# Nanobody variants against 7,8-dihydroneopterin aldolase

The target is 7,8-dihydroneopterin aldolase: MLTIHLHKLLFHAHHGLYEEEKLLGNNFEVDISIKHQPITEKITSLEQTTNYAMVYKLVKQRMQQPTLLLETLAQEICEMILYNFMHAEEVSITIKKLNPPINNFHGSVGITFDLKRSSINPL

The starting nanobody, numbered sequentially rather than by an antibody scheme: QLQLVESGGGLVQAGGSMRLSCAASRNIFFYLLGWHRQAPGKQRELVAKIANIFTKYADSVKGRFTISRDNTKNTVYLQMNSLKVEDTAVYYCAARRLRRRRVYWGQGTQVTVSS

Here is the predicted structure of the unmutated complex.
């Protein structure tokens, strides 16, 4: 079982419901794991696996599109990964908003979303 | 509502090339896009589809046709090279939003390949 990890991806983005979030943005930390289809042959090329540099590029493009709910953002990133990387069977994403605009709150908030290929509509 | 308008069809000699365009009425970033075709007396068939970076082609057009998208122009293209008479069909642009089942269709553009 091959699993590809992208750890501690940092983004500044304008996700959220509050007007100050839409204007000023927030810092986000993203972790992604991608479980690969079973591999029965030796891996010798990028076409046999999932190119994590291209995964990062796709995630960055999506993070640049302001989204009201982190749940929606997470769902759509997982879907985009599955629709663009055919060897991926399962994707897990964790998105943390590092300094949420909550009175007297010290910490971060976040969500984890998991998606299996069996749960999406075929292309 | 998403509207799709195809252009670029017409008459072309076998062996020639043609590029189809499909203009969308709104931002296509969130859409899975494709081209389908329907020849006389046949069912509509997939020709090519494109997610953000992933593409897939029907076996009959692999190596000859290329699908691409330009998100800044809200346009999807089909470059058709080495055209054959059997490529003659009405070509339809299609779009489907992620997680939605509704498919939006253009009205189609005729491609006729003469020998």
């Amino acid at each position: 079982m091959l699993t590809i990890h992208l750890h501690k991806l940092l983004f500044h983005a304008h996700h959220g419901l509050y007007e100050e979030e839409k204007l000023l943005g927030n810092n986000f930390e993203v972790d992604i794991s991608i479980k690969h289809q079973p591999i029965t042959e030796k891996i010798t090329s990028l076409e046999q696996t999932t190119n994590y540099a291209m995964v990062y590029k796709l995630v960055k493009q999506r993070m640049q599109q302001p989204t009201l709910l982190l749940e929606t953002l997470a769902q759509e990133i997982c879907e985009m990964i599955l629709y663009n990387f055919m060897h991926a069977e399962e994707v897990s994403i964790t998105i943390k908003k590092l300094n949420p605009p909550i009175n007297n709150f010290h910490g971060s908030v976040g969500i984890t979303f998991d998606l299996k290929r069996s749960s999406i509509n075929p292309l | 509502q998403l509207q799709l308008v195809e252009s670029g069809g017409g008459l072309v000699q076998a062996g020639g090339s043609m590029r189809l365009s499909c203009a969308a009425s709104r931002n296509i970033f969130f859409y899975l896009l494709g081209w389908h075709r329907q020849a006389p007396g046949k069912q509509r068939e997939l020709v090519a589809k494109i997610a953000n970076i992933f593409t897939k082609y029907a076996d009959s057009v692999k190596g000859r046709f290329t699908i691409s998208r330009d998100n800044t122009k809200n346009t999807v293209y089909l470059q058709m090279n080495s055209l054959k008479v059997e490529d003659t069909a009405v070509y339809y642009c299609a779009a489907r939003r992620l997680r939605r089942r509704r498919v939006y269709w253009g009205q189609g553009t005729q491609v006729t390949v003469s020998s």

All structures and binding effects described here are computed, and none has been measured.

1. Q: In the binder's CDR3, R96 hydrogen-bonds to the backbone of target P122. What does R96H do? A: It is predicted to weaken binding, so the starting design remains the reference, the best design so far. The model cannot place the variant reliably. Histidine may be too short to reach the backbone as arginine does.

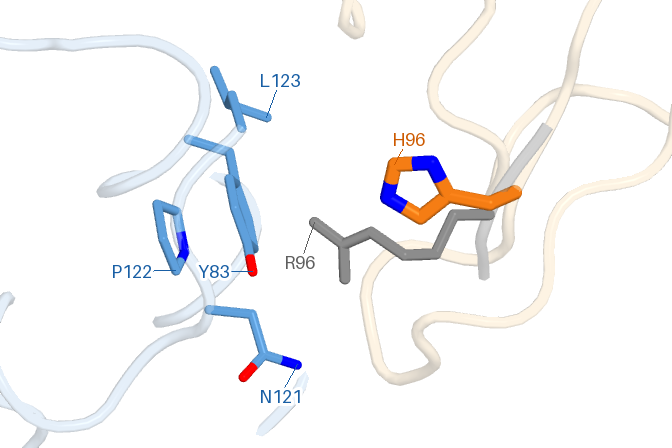
R96H near target Y83, N121, P122 and L123, with the old side chain gray, the new one orange and target residues blue. Each close-up shows one of several predicted models, with close polar atoms joined by dashes; only those that persist from model to model count as bonds in the text.

2. Q: Binder L32 in CDR1 rests against target Y83 and L123, and binder L98 in CDR3 also meets Y83. How do L32W and L98N fare together? A: They bring a large predicted loss, with no dependable bound structure. Tryptophan may crowd the site while asparagine removes a hydrophobic contact, but their effects cannot be separated.

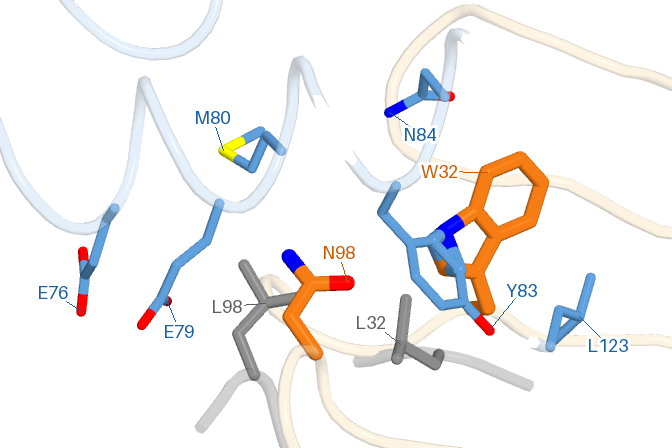
L32W and L98N with target E76, E79, M80, Y83, N84 and L123.

3. Q: Binder F54 in CDR2 touches target N84, M86 and L123, and its backbone hydrogen-bonds to N84. What if F54M is paired with L98V, at the leucine beside target Y83? A: This variant is much less likely to bind, by the model. Its placement is uncertain. The shorter, branched valine might fit poorly against the tyrosine, though either substitution could be responsible.

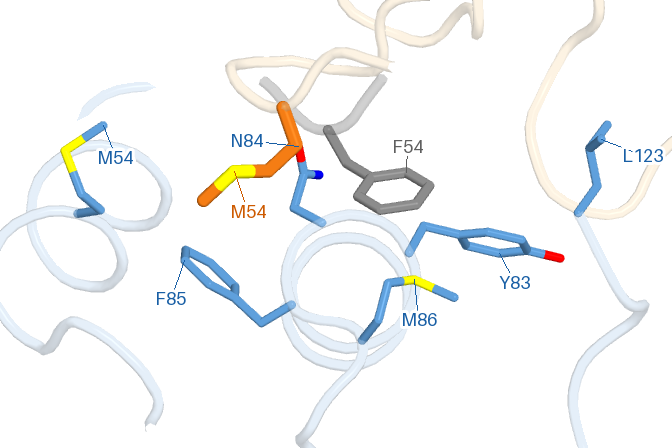
F54M with target M54, Y83, N84, F85, M86 and L123.

4. Q: The ring of binder F29 in CDR1 lies against target Q61, R62, Q65 and M80. What happens when F29Y adds a hydroxyl? A: The variant is inferior by the score. No trustworthy contacts emerge, so it is only an inference that the polar group is awkward to fit where the plain ring sits.

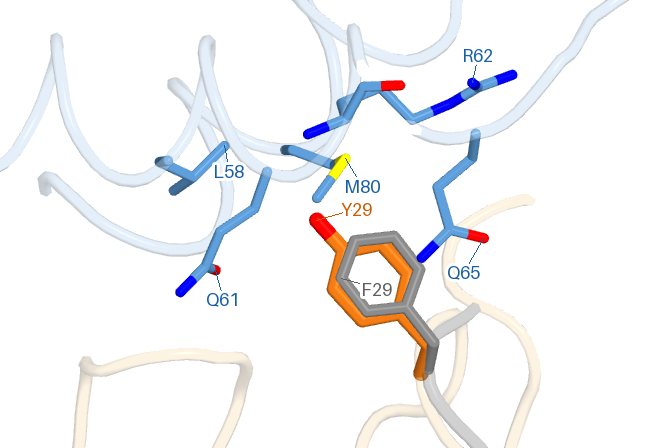
F29Y with target L58, Q61, R62, Q65 and M80.

5. Q: Binder K56 in CDR2 has no consistent target contact, and R100 in CDR3 only grazes target N121. What comes of reversing both charges with K56E and R100E? A: A predicted gain, and this variant becomes the reference. Neither glutamate adds a contact, although binder R99 now touches target Q75. The contacts do little to explain the result. Reducing the binder's positive charge may help, but neither substitution can be credited alone.

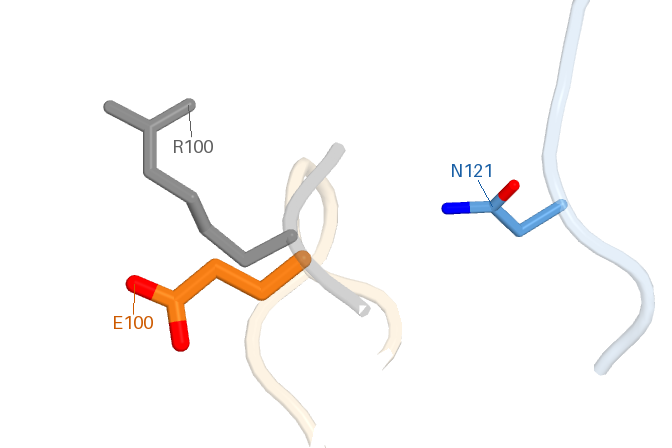
R100E beside target N121.

6. Q: In the new reference, binder F30 in CDR1 leans on target R62, and binder A51 in CDR2 sits against target Y83. What is the effect of F30D with A51M? A: The pair is predicted to weaken binding greatly, and the model finds no convincing complex. Methionine may not fit the space alanine occupies, or aspartate may be costly to strip of water at the interface.

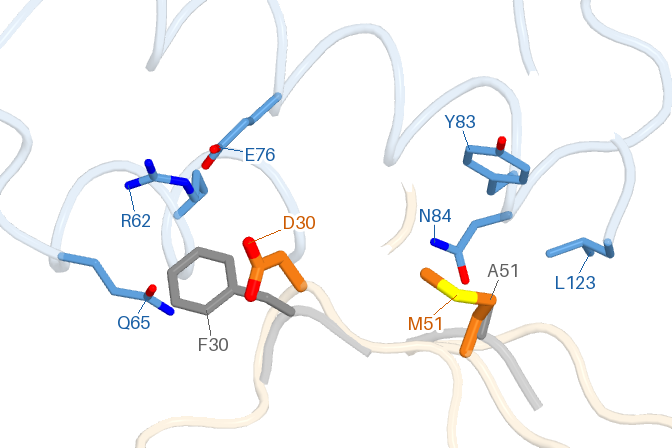
F30D and A51M with target R62, Q65, E76, Y83, N84 and L123.

7. Q: Binder E100 makes only glancing contact with target N121. Does E100S change anything? A: The two designs are about level by the score, and the reference keeps E100. Serine brushes N121 just as lightly, which suggests that the earlier gain does not require a negative charge at this position.

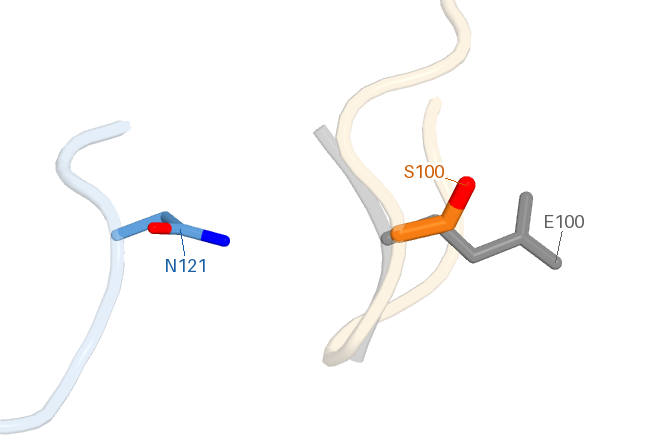
E100S beside target N121.

8. Q: Binder F29 still nestles among target Q61, R62, Q65 and M80. How does F29R compare? A: It is far inferior by the score, and its binding geometry is unresolved. A likely reason is that arginine gives up the ring's hydrophobic packing while bringing a positive charge close to target R62.

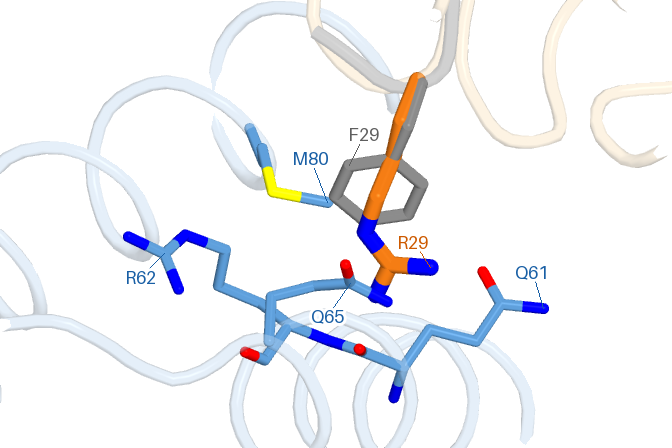
F29R, laid onto the earlier design's pose, with target Q61, R62, Q65 and M80.

9. Q: Binder R96 now hydrogen-bonds to target Y83 as well as the P122 backbone, while its neighbor R97 skims target E76. What do R96N and R97N do together? A: The variant is predicted to bind much more weakly. It has no reliable bound arrangement. Asparagine is neutral and probably too short to keep the bonds of R96, which would agree with the R96H result, though losing R97 may also contribute.

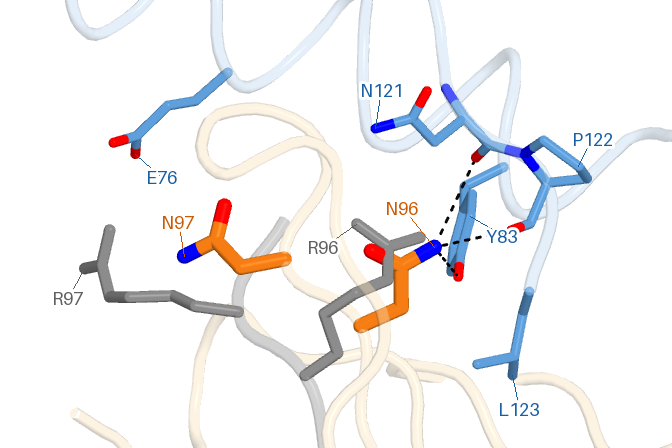
R96N and R97N with target E76, Y83, N121, P122 and L123.

10. Q: Binder F54 contacts target N84, M86 and L123, with a backbone hydrogen bond to N84. What about the smaller, more polar ring of F54H? A: It is predicted to strengthen binding and is carried into the reference. H54 keeps the backbone bond and the packing against N84 and M86 but leaves L123, and binder R99 loses touch with target Q75. No added contact explains the gain. Histidine may simply suit the partly polar surroundings of N84.

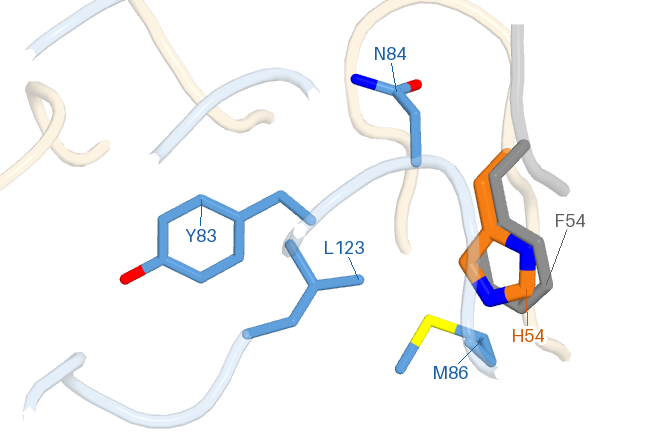
F54H with target Y83, N84, M86 and L123.

11. Q: Binder K49 in CDR2 touches target L123 and hydrogen-bonds to its backbone, while binder F29 meets target Q61, R62, Q65 and M80. What follows from F29Y with K49V? A: Predicted binding is essentially unchanged, and the reference stands. Y29 hydrogen-bonds to the R62 backbone and stays against R62 and Q65, but leaves Q61 and M80. V49 touches L123 without the hydrogen bond. Binder E56 and L98 pick up target L123 and M80 respectively, while binder R96 loses its bond to target Y83. Since F29Y alone is a predicted loss in variant 4, either K49V or the substitutions adopted since may offset it.

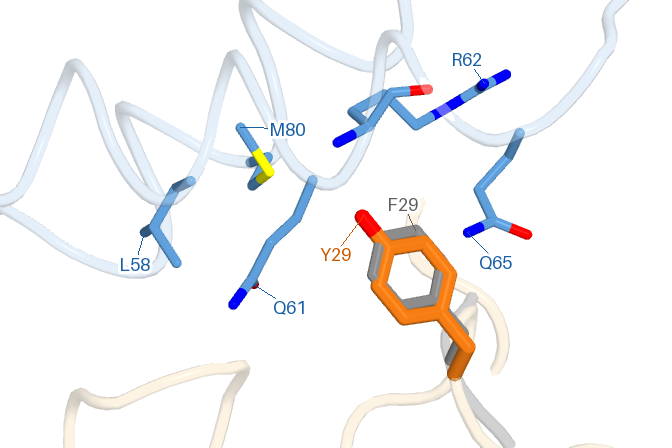
F29Y with target L58, Q61, R62, Q65 and M80.

12. Q: Binder L32 lies against target Y83 and L123, and binder R96 bonds to target Y83 and P122. How does L32V with R96W turn out? A: The predicted loss is large. V32 keeps both partners, but W96 trades the hydrogen bonds for packing against L123. Binder R101 also loses a hydrogen bond to target N121, while binder N52 gains contact with target M80. The missing polar bonds are the likeliest cause, although valine's share is not isolated.

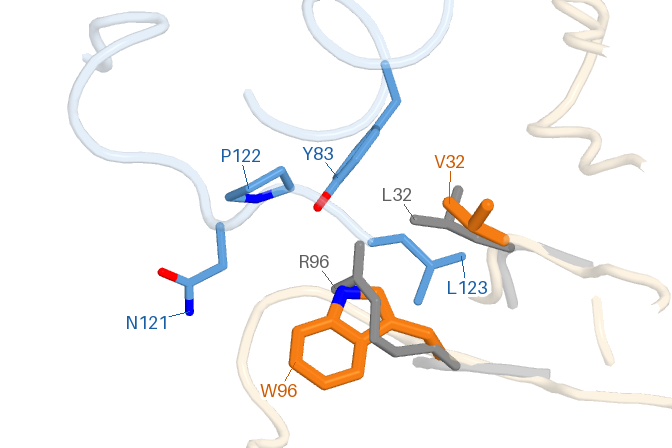
L32V and R96W with target Y83, N121, P122 and L123.

13. Q: Binder I53 in CDR2 fits against target M54, L58, N84 and F85, with a backbone hydrogen bond to N84. Binder R99 in CDR3 touches target E79. What do I53T and R99P do? A: By the model, they make the nanobody far less likely to bind, and no clear docking emerges. Threonine would put a hydroxyl into a mostly hydrophobic patch, and proline could distort CDR3. Either might account for the result.

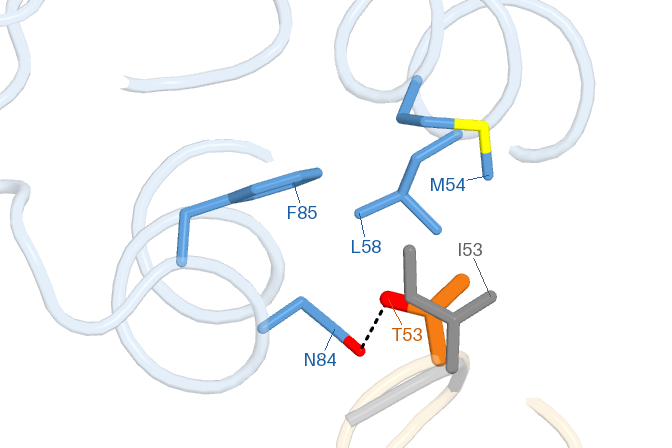
I53T with target M54, L58, N84 and F85.

14. Q: Binder F30 rests on target R62 and Q65. What happens with F30L? A: The variant is predicted to bind much more tightly and becomes the reference. L30 itself only brushes target R62, Q65, E76 and M80. The new packing is in CDR3, where L98 reaches target M80 and R99 reaches target T72 and Q75, while in CDR2, I53 lets go of target L58. A smaller side chain that is still hydrophobic may let CDR3 settle more closely against the target helix.

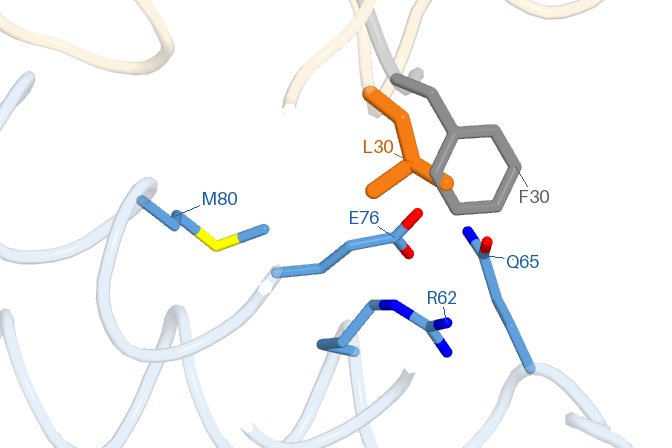
F30L with target R62, Q65, E76 and M80.

15. Q: Binder R99 now lies along target T72, Q75 and E76, with a hydrogen bond to Q75, a salt bridge to E76 and a bond from its backbone to E79. Binder L32 still meets target Y83 and L123. How do L32P and R99T fare? A: They are inferior to the reference by the score. P32 keeps only Y83, and binder K49 also loses L123. T99 retains the backbone bond and touches Q75 and E76, but gives up T72 and the side-chain bonds. New contacts elsewhere, including a salt bridge from binder R96 to target E79, apparently do not make up the difference.

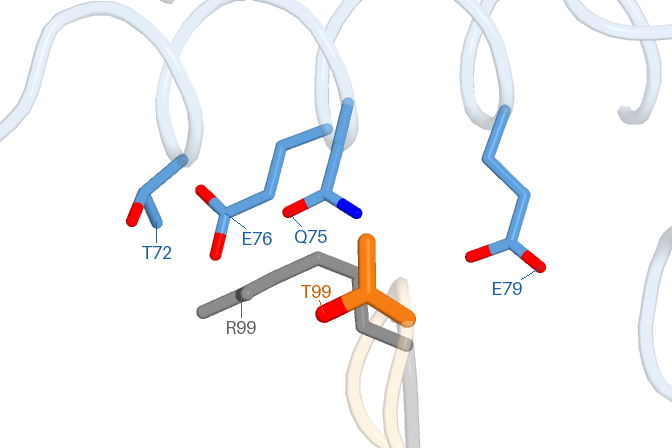
R99T with target T72, Q75, E76 and E79.

16. Q: What if binder L32, against target Y83 and L123, is enlarged by L32F alone? A: Binding is predicted to weaken sharply. F32 keeps both partners, but CDR3 is disturbed: R96 loses its bond to target P122, L98 leaves target Y83 and R99 leaves target T72. The latter two binder residues gain contact with target E79, and binder A51 with target L123. The larger ring probably displaces its neighbors from more useful positions.

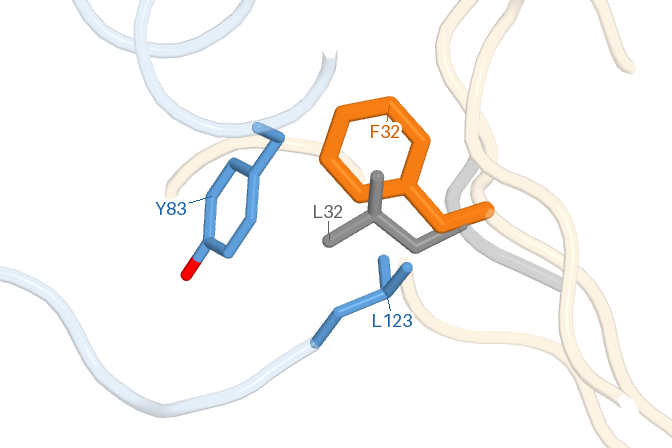
L32F with target Y83 and L123.

17. Q: Binder L98 sits against target E76, M80 and Y83, next to the network that binder R99 forms with target T72, Q75, E76 and E79. What is the result of L98K with R99H? A: A large predicted loss. K98 touches E79, M80 and Y83 and bonds to Y83 through its backbone, while H99 keeps only a contact with E79. Both leave E76, suggesting that the loop shifts along the helix. This pair alone cannot show which substitution costs more.

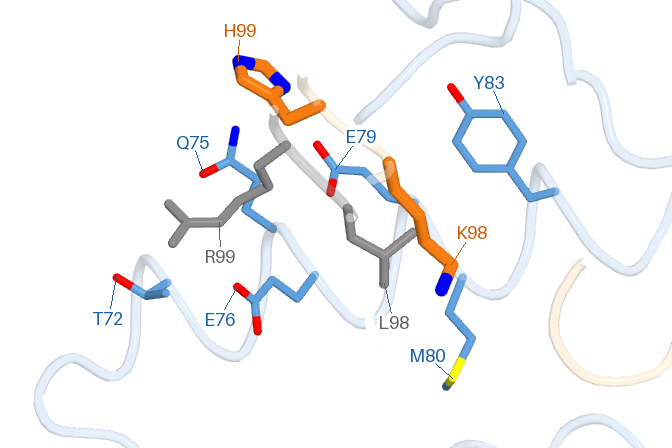
L98K and R99H with target T72, Q75, E76, E79, M80 and Y83.

18. Q: Binder R99 salt-bridges to target E76 and also engages T72, Q75 and E79. What does R99H do by itself? A: The variant is predicted to bind more weakly, though the drop is smaller than with L98K included. H99 hydrogen-bonds to Q75 and E79, touches Q75 and E76, and keeps the backbone bond. It lacks the salt bridge and the T72 contact, so arginine's charge and length probably both matter.

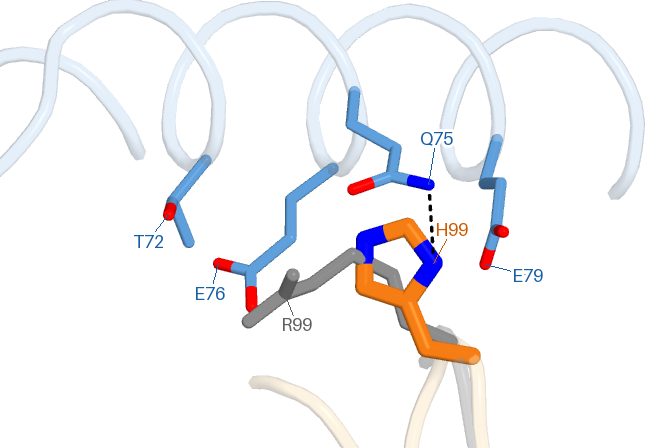
R99H with target T72, Q75, E76 and E79.

19. Q: Binder L98 contacts target E76, M80 and Y83. How does L98R, a positive charge near that glutamate, compare? A: It is far inferior by the score. Like lysine, R98 touches target E79, M80 and Y83 and makes a backbone bond to Y83, with no salt bridge. Binder R99 now rests against E79 but loses its backbone bond there, along with its packing against target T72 and E76. A long, charged residue at 98 seems to pull its neighbor out of place.

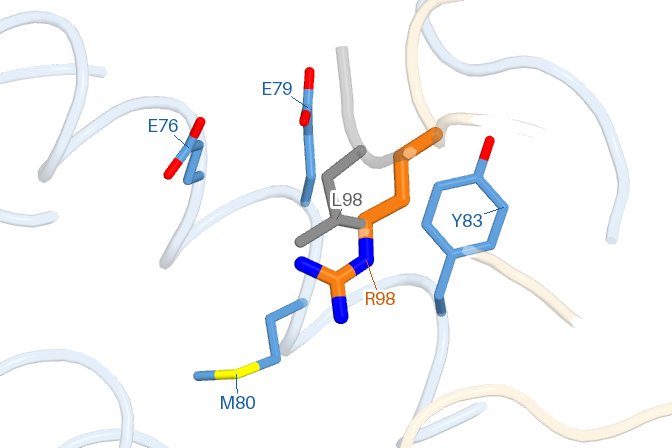
L98R with target E76, E79, M80 and Y83.

The best design overall is variant 14, which carries F30L, F54H, K56E and R100E. It is far superior to the start by the score, and its interface is modelled with confidence.

Its sequence: QLQLVESGGGLVQAGGSMRLSCAASRNIFLYLLGWHRQAPGKQRELVAKIANIHTEYADSVKGRFTISRDNTKNTVYLQMNSLKVEDTAVYYCAARRLRERRVYWGQGTQVTVSS

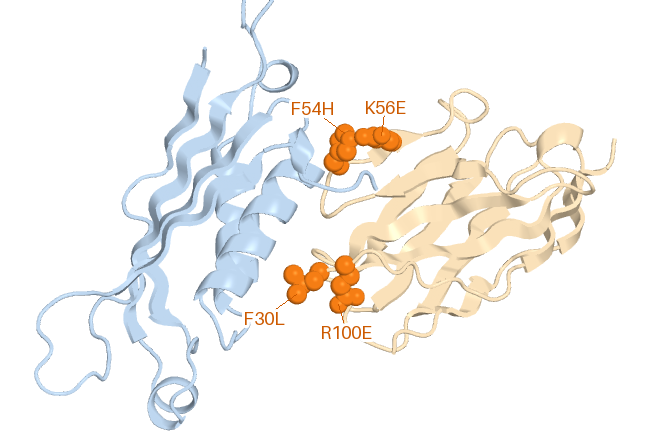
The final complex, with the target pale blue, the binder pale orange and the side chains that differ from the start as orange spheres.

The predictions favor a binder whose CDR3 fits closely along the target's helical stretch from T72 to N84. Binder position 99 does best with arginine, which pairs with target E76 and hydrogen-bonds to Q75, and binder R97 also salt-bridges to E76. Position 98 favors leucine against target M80 and Y83, despite the acidic residues nearby. Position 96 favors arginine, a long hydrogen-bond donor that reaches target Y83 and the P122 backbone.

In CDR1, the model prefers phenylalanine at 29, against target Q61, R62, Q65 and M80, and leucine over phenylalanine at both 30 and 32. In CDR2, binder N52, I53 and H54 hold target N84 through backbone hydrogen bonds, with I53 covering target M54 and F85 and histidine preferred over phenylalanine at binder position 54. Binder positions 56 and 100 are peripheral: replacing their positive charges together is a predicted gain, and serine serves about as well as glutamate at 100.

The predictions argue most clearly against arginine at binder position 29, an aromatic ring at 32, a positive charge at 98 and histidine in place of R96 or R99. F30D, A51M, I53T and R99P are also suspect, though each appears only alongside another substitution. Across the site, the model tends to favor side chains that leave room for their neighbors to keep their contacts.